Substitutions in an antibody Fv designed against mouse D-dopachrome decarboxylase

The target was D-dopachrome decarboxylase from Mus musculus: PFVELETNLPASRIPAGLENRLCAATATILDKPEDRVSVTIRPGMTLLMNKSTEPCAHLLVSSIGVVGTAEQNRTHSASFFKFLTEELSLDQDRIVIRFFPLEAWQIGKKGTVMTFL

The starting Fv, numbered sequentially along each chain, was: VH: EVQLLESGGGLVQPGGSLRLSCAASGFIDDDDLFSWVRQAPGKGLEWVSSIKGSGGSTYYADSVKGRFTISRDNSKNTLYLQMNSLRAEDTAVYYCARKRFPSPRVPRSKIVWGQGTTVTVSS VL: QAVLTQPASLSASPGASASLTCTLRSGSRITIYNVYWYQQKPGSPPQYLLRYLTDFNKQQGSGVPSRFSGSKDASANAGILLISGLQSEDEADYYCMILHSFRFVFGGGTKLTVL

In silico complex, binder last:
Amino acid sequence: PFVELETNLPASRIPAGLENRLCAATATILDKPEDRVSVTIRPGMTLLMNKSTEPCAHLLVSSIGVVGTAEQNRTHSASFFKFLTEELSLDQDRIVIRFFPLEAWQIGKKGTVMTFL
Amino acid sequence: EVQLLESGGGLVQPGGSLRLSCAASGFIDDDDLFSWVRQAPGKGLEWVSSIKGSGGSTYYADSVKGRFTISRDNSKNTLYLQMNSLRAEDTAVYYCARKRFPSPRVPRSKIVWGQGTTVTVSS
Amino acid sequence: QAVLTQPASLSASPGASASLTCTLRSGSRITIYNVYWYQQKPGSPPQYLLRYLTDFNKQQGSGVPSRFSGSKDASANAGILLISGLQSEDEADYYCMILHSFRFVFGGGTKLTVL
């Protein structure tokens, strides 16, 4: 799985060790091996949400097989929102999550695609 | 249904060695996590060691590092715990456990436990 | 480095409720972990009860009565097993567990006595 956090919070307001905790949280929420989770955190972004530049965040969650239905994503969304509001001290109305289902052929690894691995 | 079966327990003297086996049923994914967990008489559960289904990553509790080795057979269906320099405090029921992760072949997973095998370390 | 702490014992009356705590002592928050609960009666192996991550991501073990439920107390950094409508057969040892960095971390267990 790939998880990318974009926020207009400055780097100084990102809790220390958030990358490791987000990795563990993603692995638990998606029920995927923790060593298969790739985490990116992008602080200091220029973001506009609901015509406001107040503190906010986007989370992009990409994975094979576990983000493909509304029922799955409803469950994931609830868990990720609880994690993000707790970690970043953001209101729920300042967070948006995008789920992106991937197929194995869309992921390059070891010079090939996951379909052949 | 039994999906993990431990064997190899027995009575051994302090300083001795013993090899535990855990037979797993079904397909083994490289990401499966196999673990040994023990319980001494009258005591709680203690994690001992883990290995990934690929056999590449191993983890040990501090209490057993340097004495125990977790491994897998190249046939892929058997997990081992080689126990050396055994001490009285290693006396316990040893359980094998398996955490499976969701994949196209395994849509949901949980942690599965074996029935346990007893190791007694006594003079 | 993760340590789960449970009270050694707890007593409660039949028909009452028992709240068993499982406190995570580490730099990590309990909120990111599935908290697994096991029941063990004398002479038997531990039996899986339930797993709790959030109210929308939890699992009851097969055949486990609905009076067993999981939750978390974020302020105490703890998982909680609630047993309501206590019955004499609920007298047992209860263990919590998390999967942390490919290691199973167990609490020390709580002996529940139903008086």
């Amino acid at each position: 799985p790939f998880v990318e956090l974009e926020t207009n919070l400055p780097a100084s307001r990102i809790p220390a060790g958030l990358e490791n905790r987000l990795c563990a949280a993603t692995a638990t929420i998606l029920d995927k091996p923790e060593d298969r989770v790739s985490v990116t955190i992008r602080p200091g972004m220029t973001l506009l949400m609901n015509k406001s530049t107040e503190p906010c965040a986007h989370l992009l969650v990409s994975s094979i097989g576990v983000v493909g239905t509304a029922e799955q994503n409803r469950t994931h969304s609830a868990s990720f929102f609880k994690f993000l509001t707790e970690e970043l001290s953001l209101d729920q109305d300042r967070i948006v999550i995008r789920f992106f289902p991937l197929e194995a052929w869309q992921i390059g690894k070891k010079g090939t695609v996951m379909t052949f691995l | 249904e039994v999906q993990l079966l431990e064997s190899g327990g027995g009575l051994v003297q302090p300083g001795g060695s013993l090899r535990l086996s855990c037979a797993a049923s079904g397909f083994i994914d490289d990401d499966d996590l196999f673990s040994w967990v023990r319980q001494a008489p009258g005591k709680g559960l203690e994690w001992v060691s883990s290995i990934k289904g690929s056999g590449g990553s191993t983890y040990y509790a501090d209490s057993v590092k340097g004495r125990f080795t977790i491994s897998r057979d190249n046939s892929k269906n058997t997990l081992y715990l080689q126990m050396n320099s055994l001490r009285a405090e290693d006396t316990a029921v040893y359980y094998c456990a398996r955490k499976r992760f969701p994949s196209p072949r395994v849509p949901r997973s949980k942690i599965v436990w074996g029935q346990g095998t007893t190791v007694t370390v006594s003079s | 480095q993760a340590v789960l702490t449970q009270p050694a014992s707890l007593s409660a009356s039949p028909g009452a409720s028992a709240s068993l705590t499982c406190t995570l002592r580490s730099g990590s928050r309990i909120t990111i972990y599935n908290v697994y609960w096991y029941q063990q009666k004398p002479g038997s192996p531990p039996q899986y009860l339930l797993r709790y991550l959030t109210d929308f991501n939890k699992q009851q073990g097969s055949g486990v009565p609905s009076r067993f439920s999981g939750s978390k107390d974020a302020s105490a950094n703890a998982g909680i097993l609630l047993i309501s409508g206590l019955q004499s057969e609920d007298e047992a040892d209860y263990y919590c567990m998390i999967l942390h960095s490919f290691r199973f971390v167990f609490g020390g267990g709580t002996k529940l006595t139903v008086l």

All structures and binding effects were predicted rather than measured, and may be mistaken.

The first mutant carried light T31->R/I32->V in CDR-L1. T31 had grazed target E86, while I32 lay against target A25 and F83 and made a backbone hydrogen bond to T28. Computationally, this mutant probably bound less favorably than the starting design, which remained the template. It could not be placed reliably on the target. Valine may have underfilled a hydrophobic patch, but the arginine could also have been responsible.

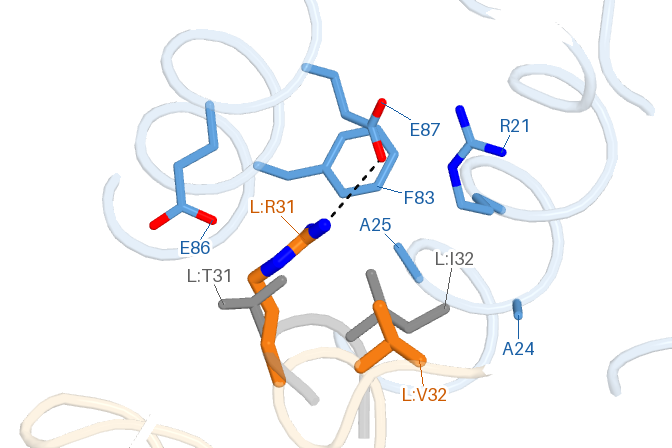
Light T31->R/I32->V near target R21, A24, A25, F83, E86 and E87, with old side chains in gray, new ones in orange and target residues in blue. Each close-up shows one of several predicted models, with close polar atoms joined by dashes; the text goes by what most predictions agree on, which may be fewer bonds.

Heavy P102->L/light F102->L changed both CDR3 loops. The proline had contacted target D31 and hydrogen-bonded to K32 through its backbone, and the phenylalanine had rested on target E34 and D35. Applied to the template, the pair strongly favored predicted binding and was carried forward. Heavy L102 kept the proline's contacts, reached target V66 and formed a main-chain hydrogen bond with target D31, while heavy P104 gained target I64. Light L102 settled against target P33 and D35. Replacing proline frees a backbone NH, which together with the added hydrophobic contact plausibly helped, although neither substitution was tested alone.

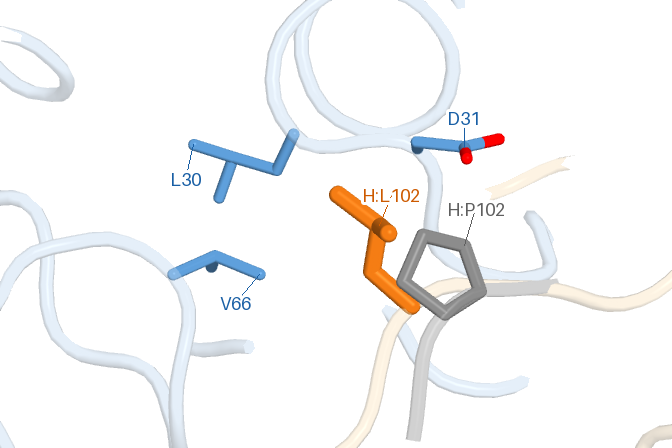
Heavy P102->L beside target L30, D31 and V66.

Next came heavy K52->H/light L102->R. K52, in CDR-H2, had formed a salt bridge with target D35 near the like-charged R36, and L102 had touched target P33 and D35. The mutant underperformed the template in modelled binding and was dropped. Histidine hardly reached target D35, and the arginine took over the salt bridge. CDR-L1 gained polar contacts with target E86, but packing against target R36, I64 and T75 was lost, suggesting that relocating the positive charge disturbed the wider fit.

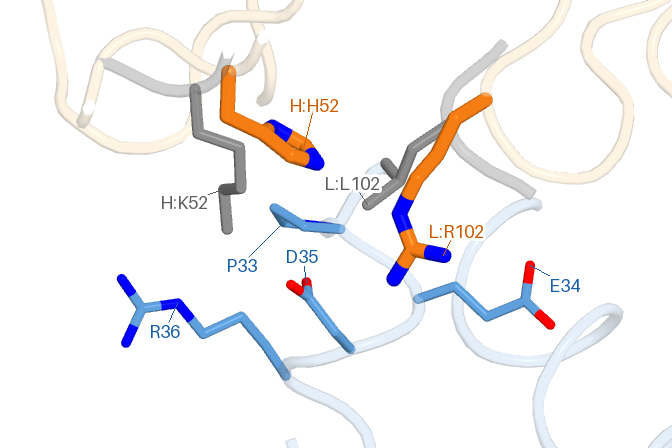
Heavy K52->H/light L102->R with target P33, E34, D35 and R36.

Heavy S103->W/light F56->Y enlarged residues in CDR-H3 and CDR-L2 that had only brushed target K32 and T75, respectively. The pair appeared detrimental to predicted binding and was not kept. Tyrosine met target A78 and tryptophan met target I64, but heavy P104 lost its own contact with I64, and the backbone hydrogen bond from heavy L102 to target K32 gave way to one with D31. The bulky indole may have displaced a loop that already fitted.

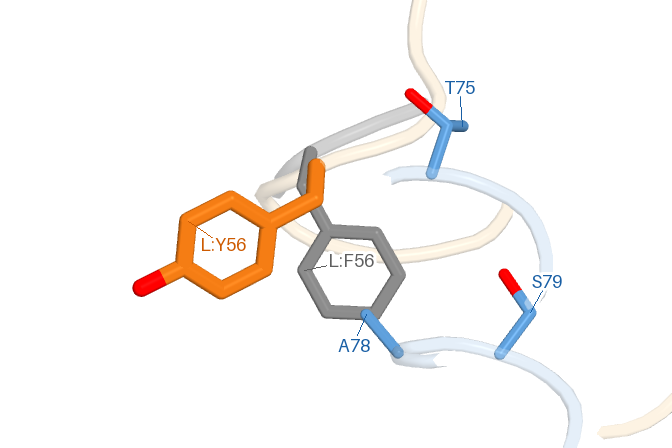
Light F56->Y next to target T75, A78 and S79.

In light I30->V/T31->I/S101->K, I30 had lacked a stable target contact, while T31 and S101 had skimmed target E86 and E34, respectively. The computed strength of binding grew, and this mutant became the template. V30 stayed off the target and K101 remained marginal, but I31 now leaned on target E86. Light R29 gained a salt bridge with that glutamate, and light I32 extended to target R21 and A24. A better seated CDR-L1 was a likely cause, though no single substitution could be credited.

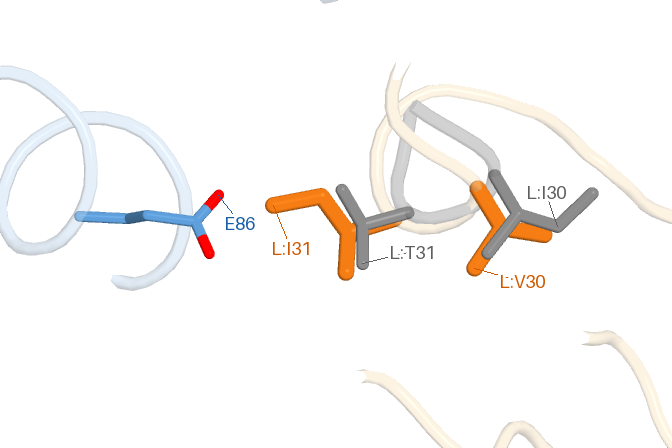
Light I30->V/T31->I with target E86.

Heavy K52->R/light R29->Y/light L102->N replaced the salt-bridge partners of target D35 and E86, along with the leucine resting on D35. Computationally, the mutant bound comparably to the template, which was retained. Arginine preserved the bridge to target D35 and added contact with P33, tyrosine traded the target E86 bridge for packing against R21, and asparagine made no lasting contact. Light I32 lost target R21 and A24, while the light F56 backbone bonded to target T75. Gains and losses may have cancelled.

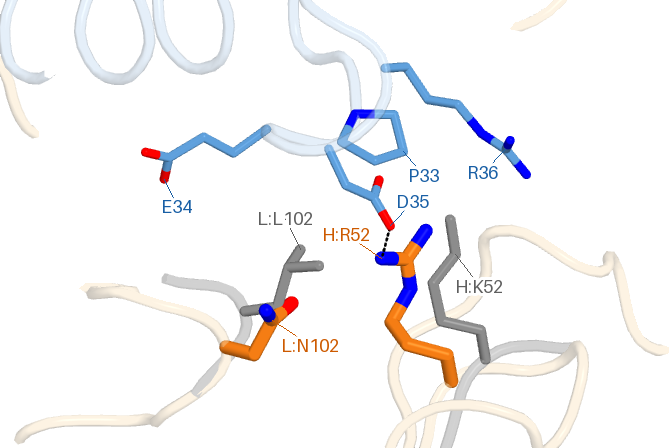
Heavy K52->R/light L102->N around target P33, E34, D35 and R36.

Light L102->K changed only the leucine lying against target D35. Applied to the template, it disfavored modelled binding and was discarded. Lysine formed a salt bridge with target D35 in place of the packing, and light I32 lost target R21 and A24, although light F56 gained R74 and T75. As with the earlier arginine, the ion pair may not have repaid the cost of desolvating another charge beside this aspartate.

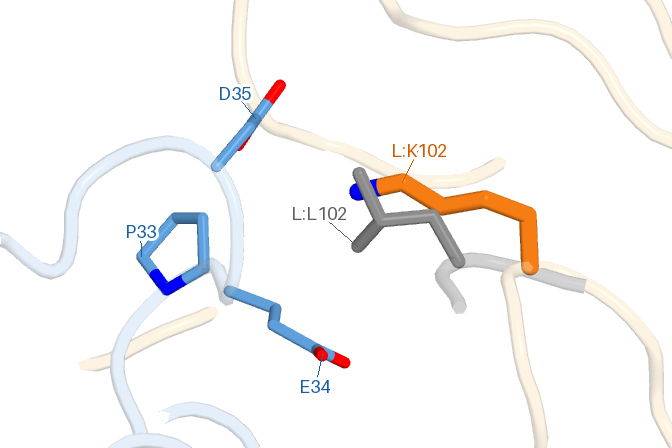
Light L102->K facing target P33, E34 and D35.

In heavy F101->L/light F56->T, the heavy-chain ring had covered target D31, K32 and P33, whereas the light-chain ring had only grazed target T75 and A78. Predicted binding fell far short of the template's, and the mutant was set aside. No dependable binding orientation emerged. Loss of heavy F101 was the likelier cause, since leucine cannot reproduce a flat aromatic face against proline and the adjoining backbone, but the effects were not separated.

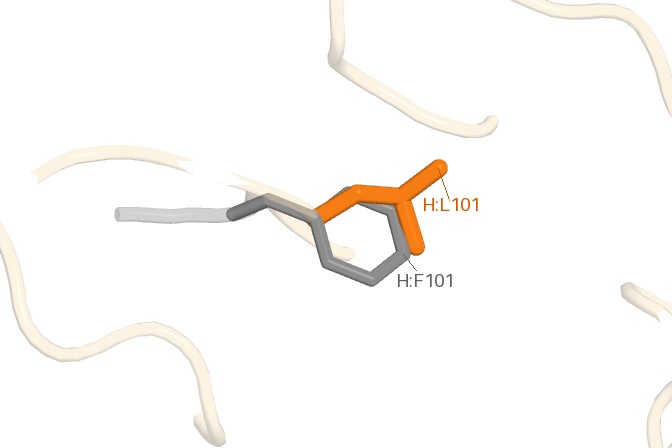
Heavy F101->L, with the old binder laid onto the new pose and no target residue near enough to draw.

Heavy F101->Y/L102->A/S103->G altered a continuous stretch of CDR-H3. F101 had covered target D31 through P33, L102 had engaged target D31, K32 and V66, and S103 had brushed K32. The combination appeared detrimental to computed binding, leaving the template unchanged. Tyrosine preserved the ring's contacts, and alanine kept the backbone hydrogen bonds but no longer reached target V66. Heavy S109 also lost its hydrogen bond to target D31, although heavy P104 and R108 gained contacts. Reduced hydrophobic contact and a more flexible, glycine-containing loop were both plausible costs.

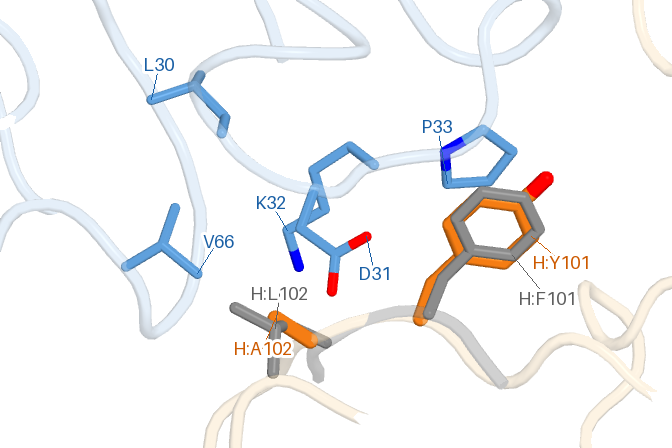
Heavy F101->Y/L102->A alongside target L30, D31, K32, P33 and V66.

Another mutant combined heavy G56->S/R108->I/K110->T with light F56->L. None of these heavy residues had contacted the target consistently, and light F56 had lightly touched target T75 and A78. The predicted strength of binding increased, and all the substitutions entered the template. The new heavy residues likewise made no steady contact, and light L56 only skirted target R74, T75 and A78, so the contacts did not explain the gain. Removing positive charges from CDR-H3 may have influenced the loop's conformation.

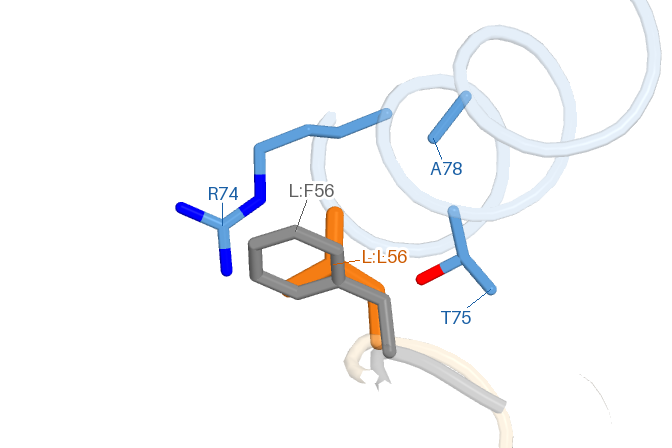
Light F56->L near target R74, T75 and A78.

Heavy S54->D placed an acid at a CDR-H2 position that had no regular target contact. Computationally, the mutant bound unfavorably compared with the template and was not adopted. Aspartate formed a salt bridge with target R36, while light I32 lost target R21 and A24. That loss had also occurred in a neutral mutant, so it was probably only part of the explanation; an exposed ion pair may simply have offered little in return.

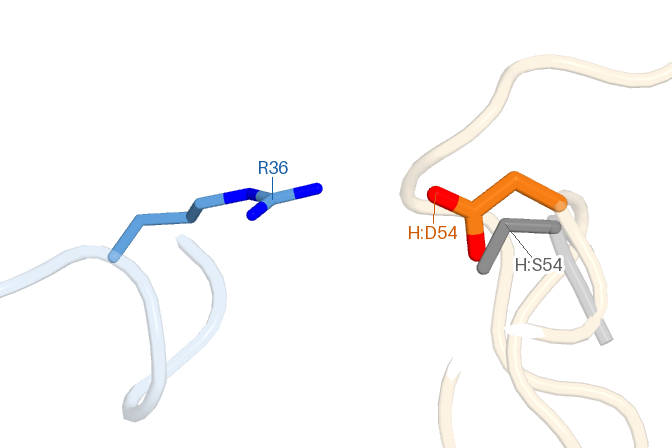
Heavy S54->D with target R36.

Heavy K52->R/light R29->K/light I32->K exchanged the basic residues bridging to target D35 and E86, and replaced the isoleucine nestled among target R21, A24, A25 and F83. Applied to the template, the set strongly disfavored predicted binding and was rejected. The complex could not be modelled with confidence. Because heavy K52->R had appeared in a neutral mutant and light R29->K conserved charge, suspicion fell mainly on light I32->K, which would put a cation on a largely nonpolar patch beside an arginine.

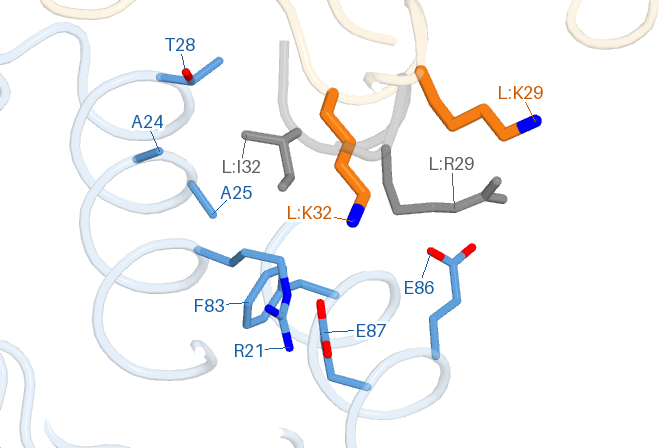
Light R29->K/I32->K with target R21, A24, A25, T28, F83, E86 and E87.

Light H100->Q changed a CDR-L3 residue with no persistent target contact. The mutant outperformed the template in modelled binding and replaced it. Glutamine only just reached target E34, too faint a contact to account for the result. The substitution may instead have helped position the neighboring light residues 101 and 102.

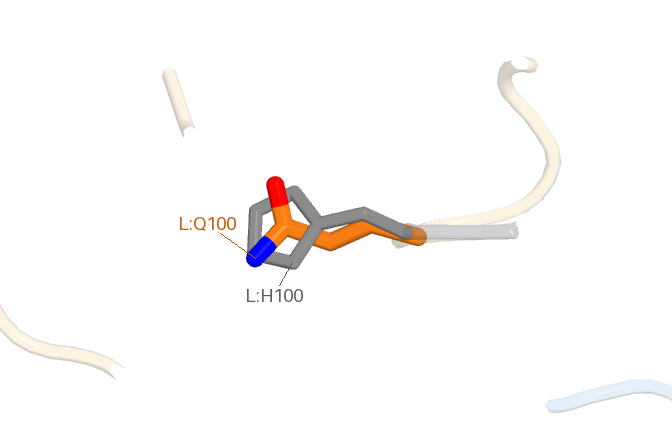
Light H100->Q, with no target residue close enough to be shown.

Heavy F101->Q/S103->D was combined with light I31->T/L56->S. Heavy F101 had covered target D31 through P33 and light I31 had leaned on target E86, while heavy S103 had grazed target K32 and light L56 the target helix around T75. The combination appeared highly detrimental to predicted binding and was abandoned. No credible pose was obtained, as with the earlier removal of the aromatic ring at heavy 101. Repulsion between the new aspartate and target D31, or the smaller light-chain residues, could also have contributed.

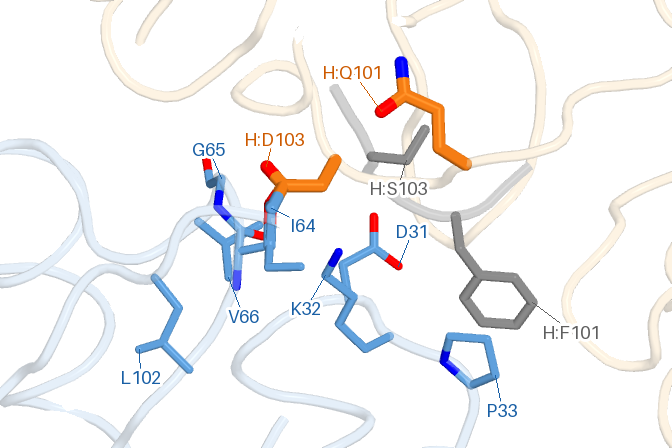
Heavy F101->Q/S103->D among target residues D31, K32, P33, I64, G65, V66 and L102.

Heavy L102->N replaced the leucine that lay against target D31 and V66 and bonded through its backbone to target D31 and K32. The computed strength of binding shrank slightly, and leucine was kept. Asparagine maintained these contacts and added a backbone hydrogen bond to target D31, while light I31 reached target K82. The small difference suggested that the main chain did much of the work here, with a nonpolar side chain somewhat better suited to target V66.

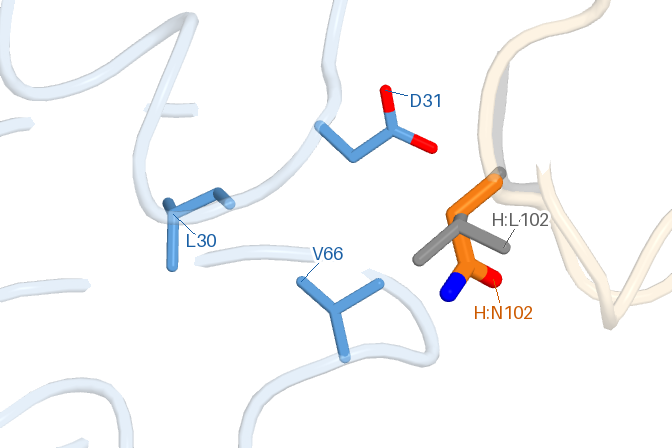
Heavy L102->N beside target L30, D31 and V66.

The best design carried heavy G56->S/P102->L/R108->I/K110->T and light I30->V/T31->I/F56->L/H100->Q/S101->K/F102->L. It had a confidently modelled interface and was predicted to bind far better than the starting Fv.

Its sequence was: VH: EVQLLESGGGLVQPGGSLRLSCAASGFIDDDDLFSWVRQAPGKGLEWVSSIKGSGSSTYYADSVKGRFTISRDNSKNTLYLQMNSLRAEDTAVYYCARKRFLSPRVPISTIVWGQGTTVTVSS VL: QAVLTQPASLSASPGASASLTCTLRSGSRVIIYNVYWYQQKPGSPPQYLLRYLTDLNKQQGSGVPSRFSGSKDASANAGILLISGLQSEDEADYYCMILQKLRFVFGGGTKLTVL

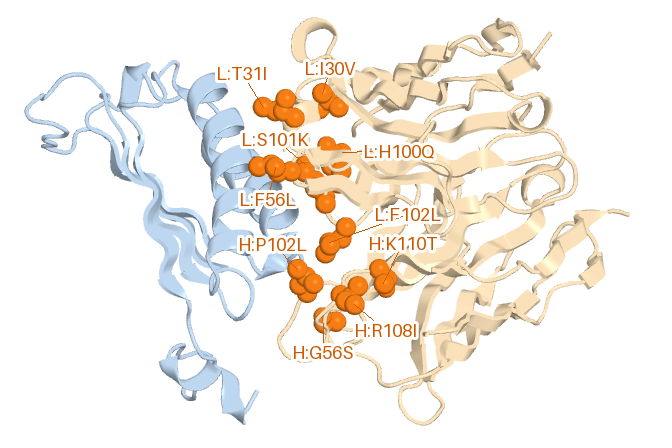
The whole final complex, with the target in pale blue, the binder in pale orange and side chains that differ from the start as orange spheres.

Overall, the predictions favored a binder that gripped the target's D31 to P33 loop with CDR-H3. This called for an aromatic ring at heavy 101 and, at heavy 102, a free backbone NH and a nonpolar side chain long enough to reach target V66. Heavy P104 covered target I64, heavy K99 and S109 engaged target D31, and heavy D31 paired with target R36, although these binder positions were never varied. Around target D35, the preferred arrangement was a basic residue at heavy 52 and leucine at light 102, with glutamine at light 100. On the target helices, the predictions favored isoleucine at light 32 against A24, A25 and F83, supported by light I31 and R29 at target E86.

The changes to avoid, mostly inferred from combined substitutions, were loss of the ring at heavy 101, a smaller or charged residue at light 32, and tryptophan, glycine or aspartate at heavy 103. New salt bridges from light 102 or heavy 54 accompanied weaker predicted binding, so close packing and backbone hydrogen bonding were better guides for this target than additional charge pairs.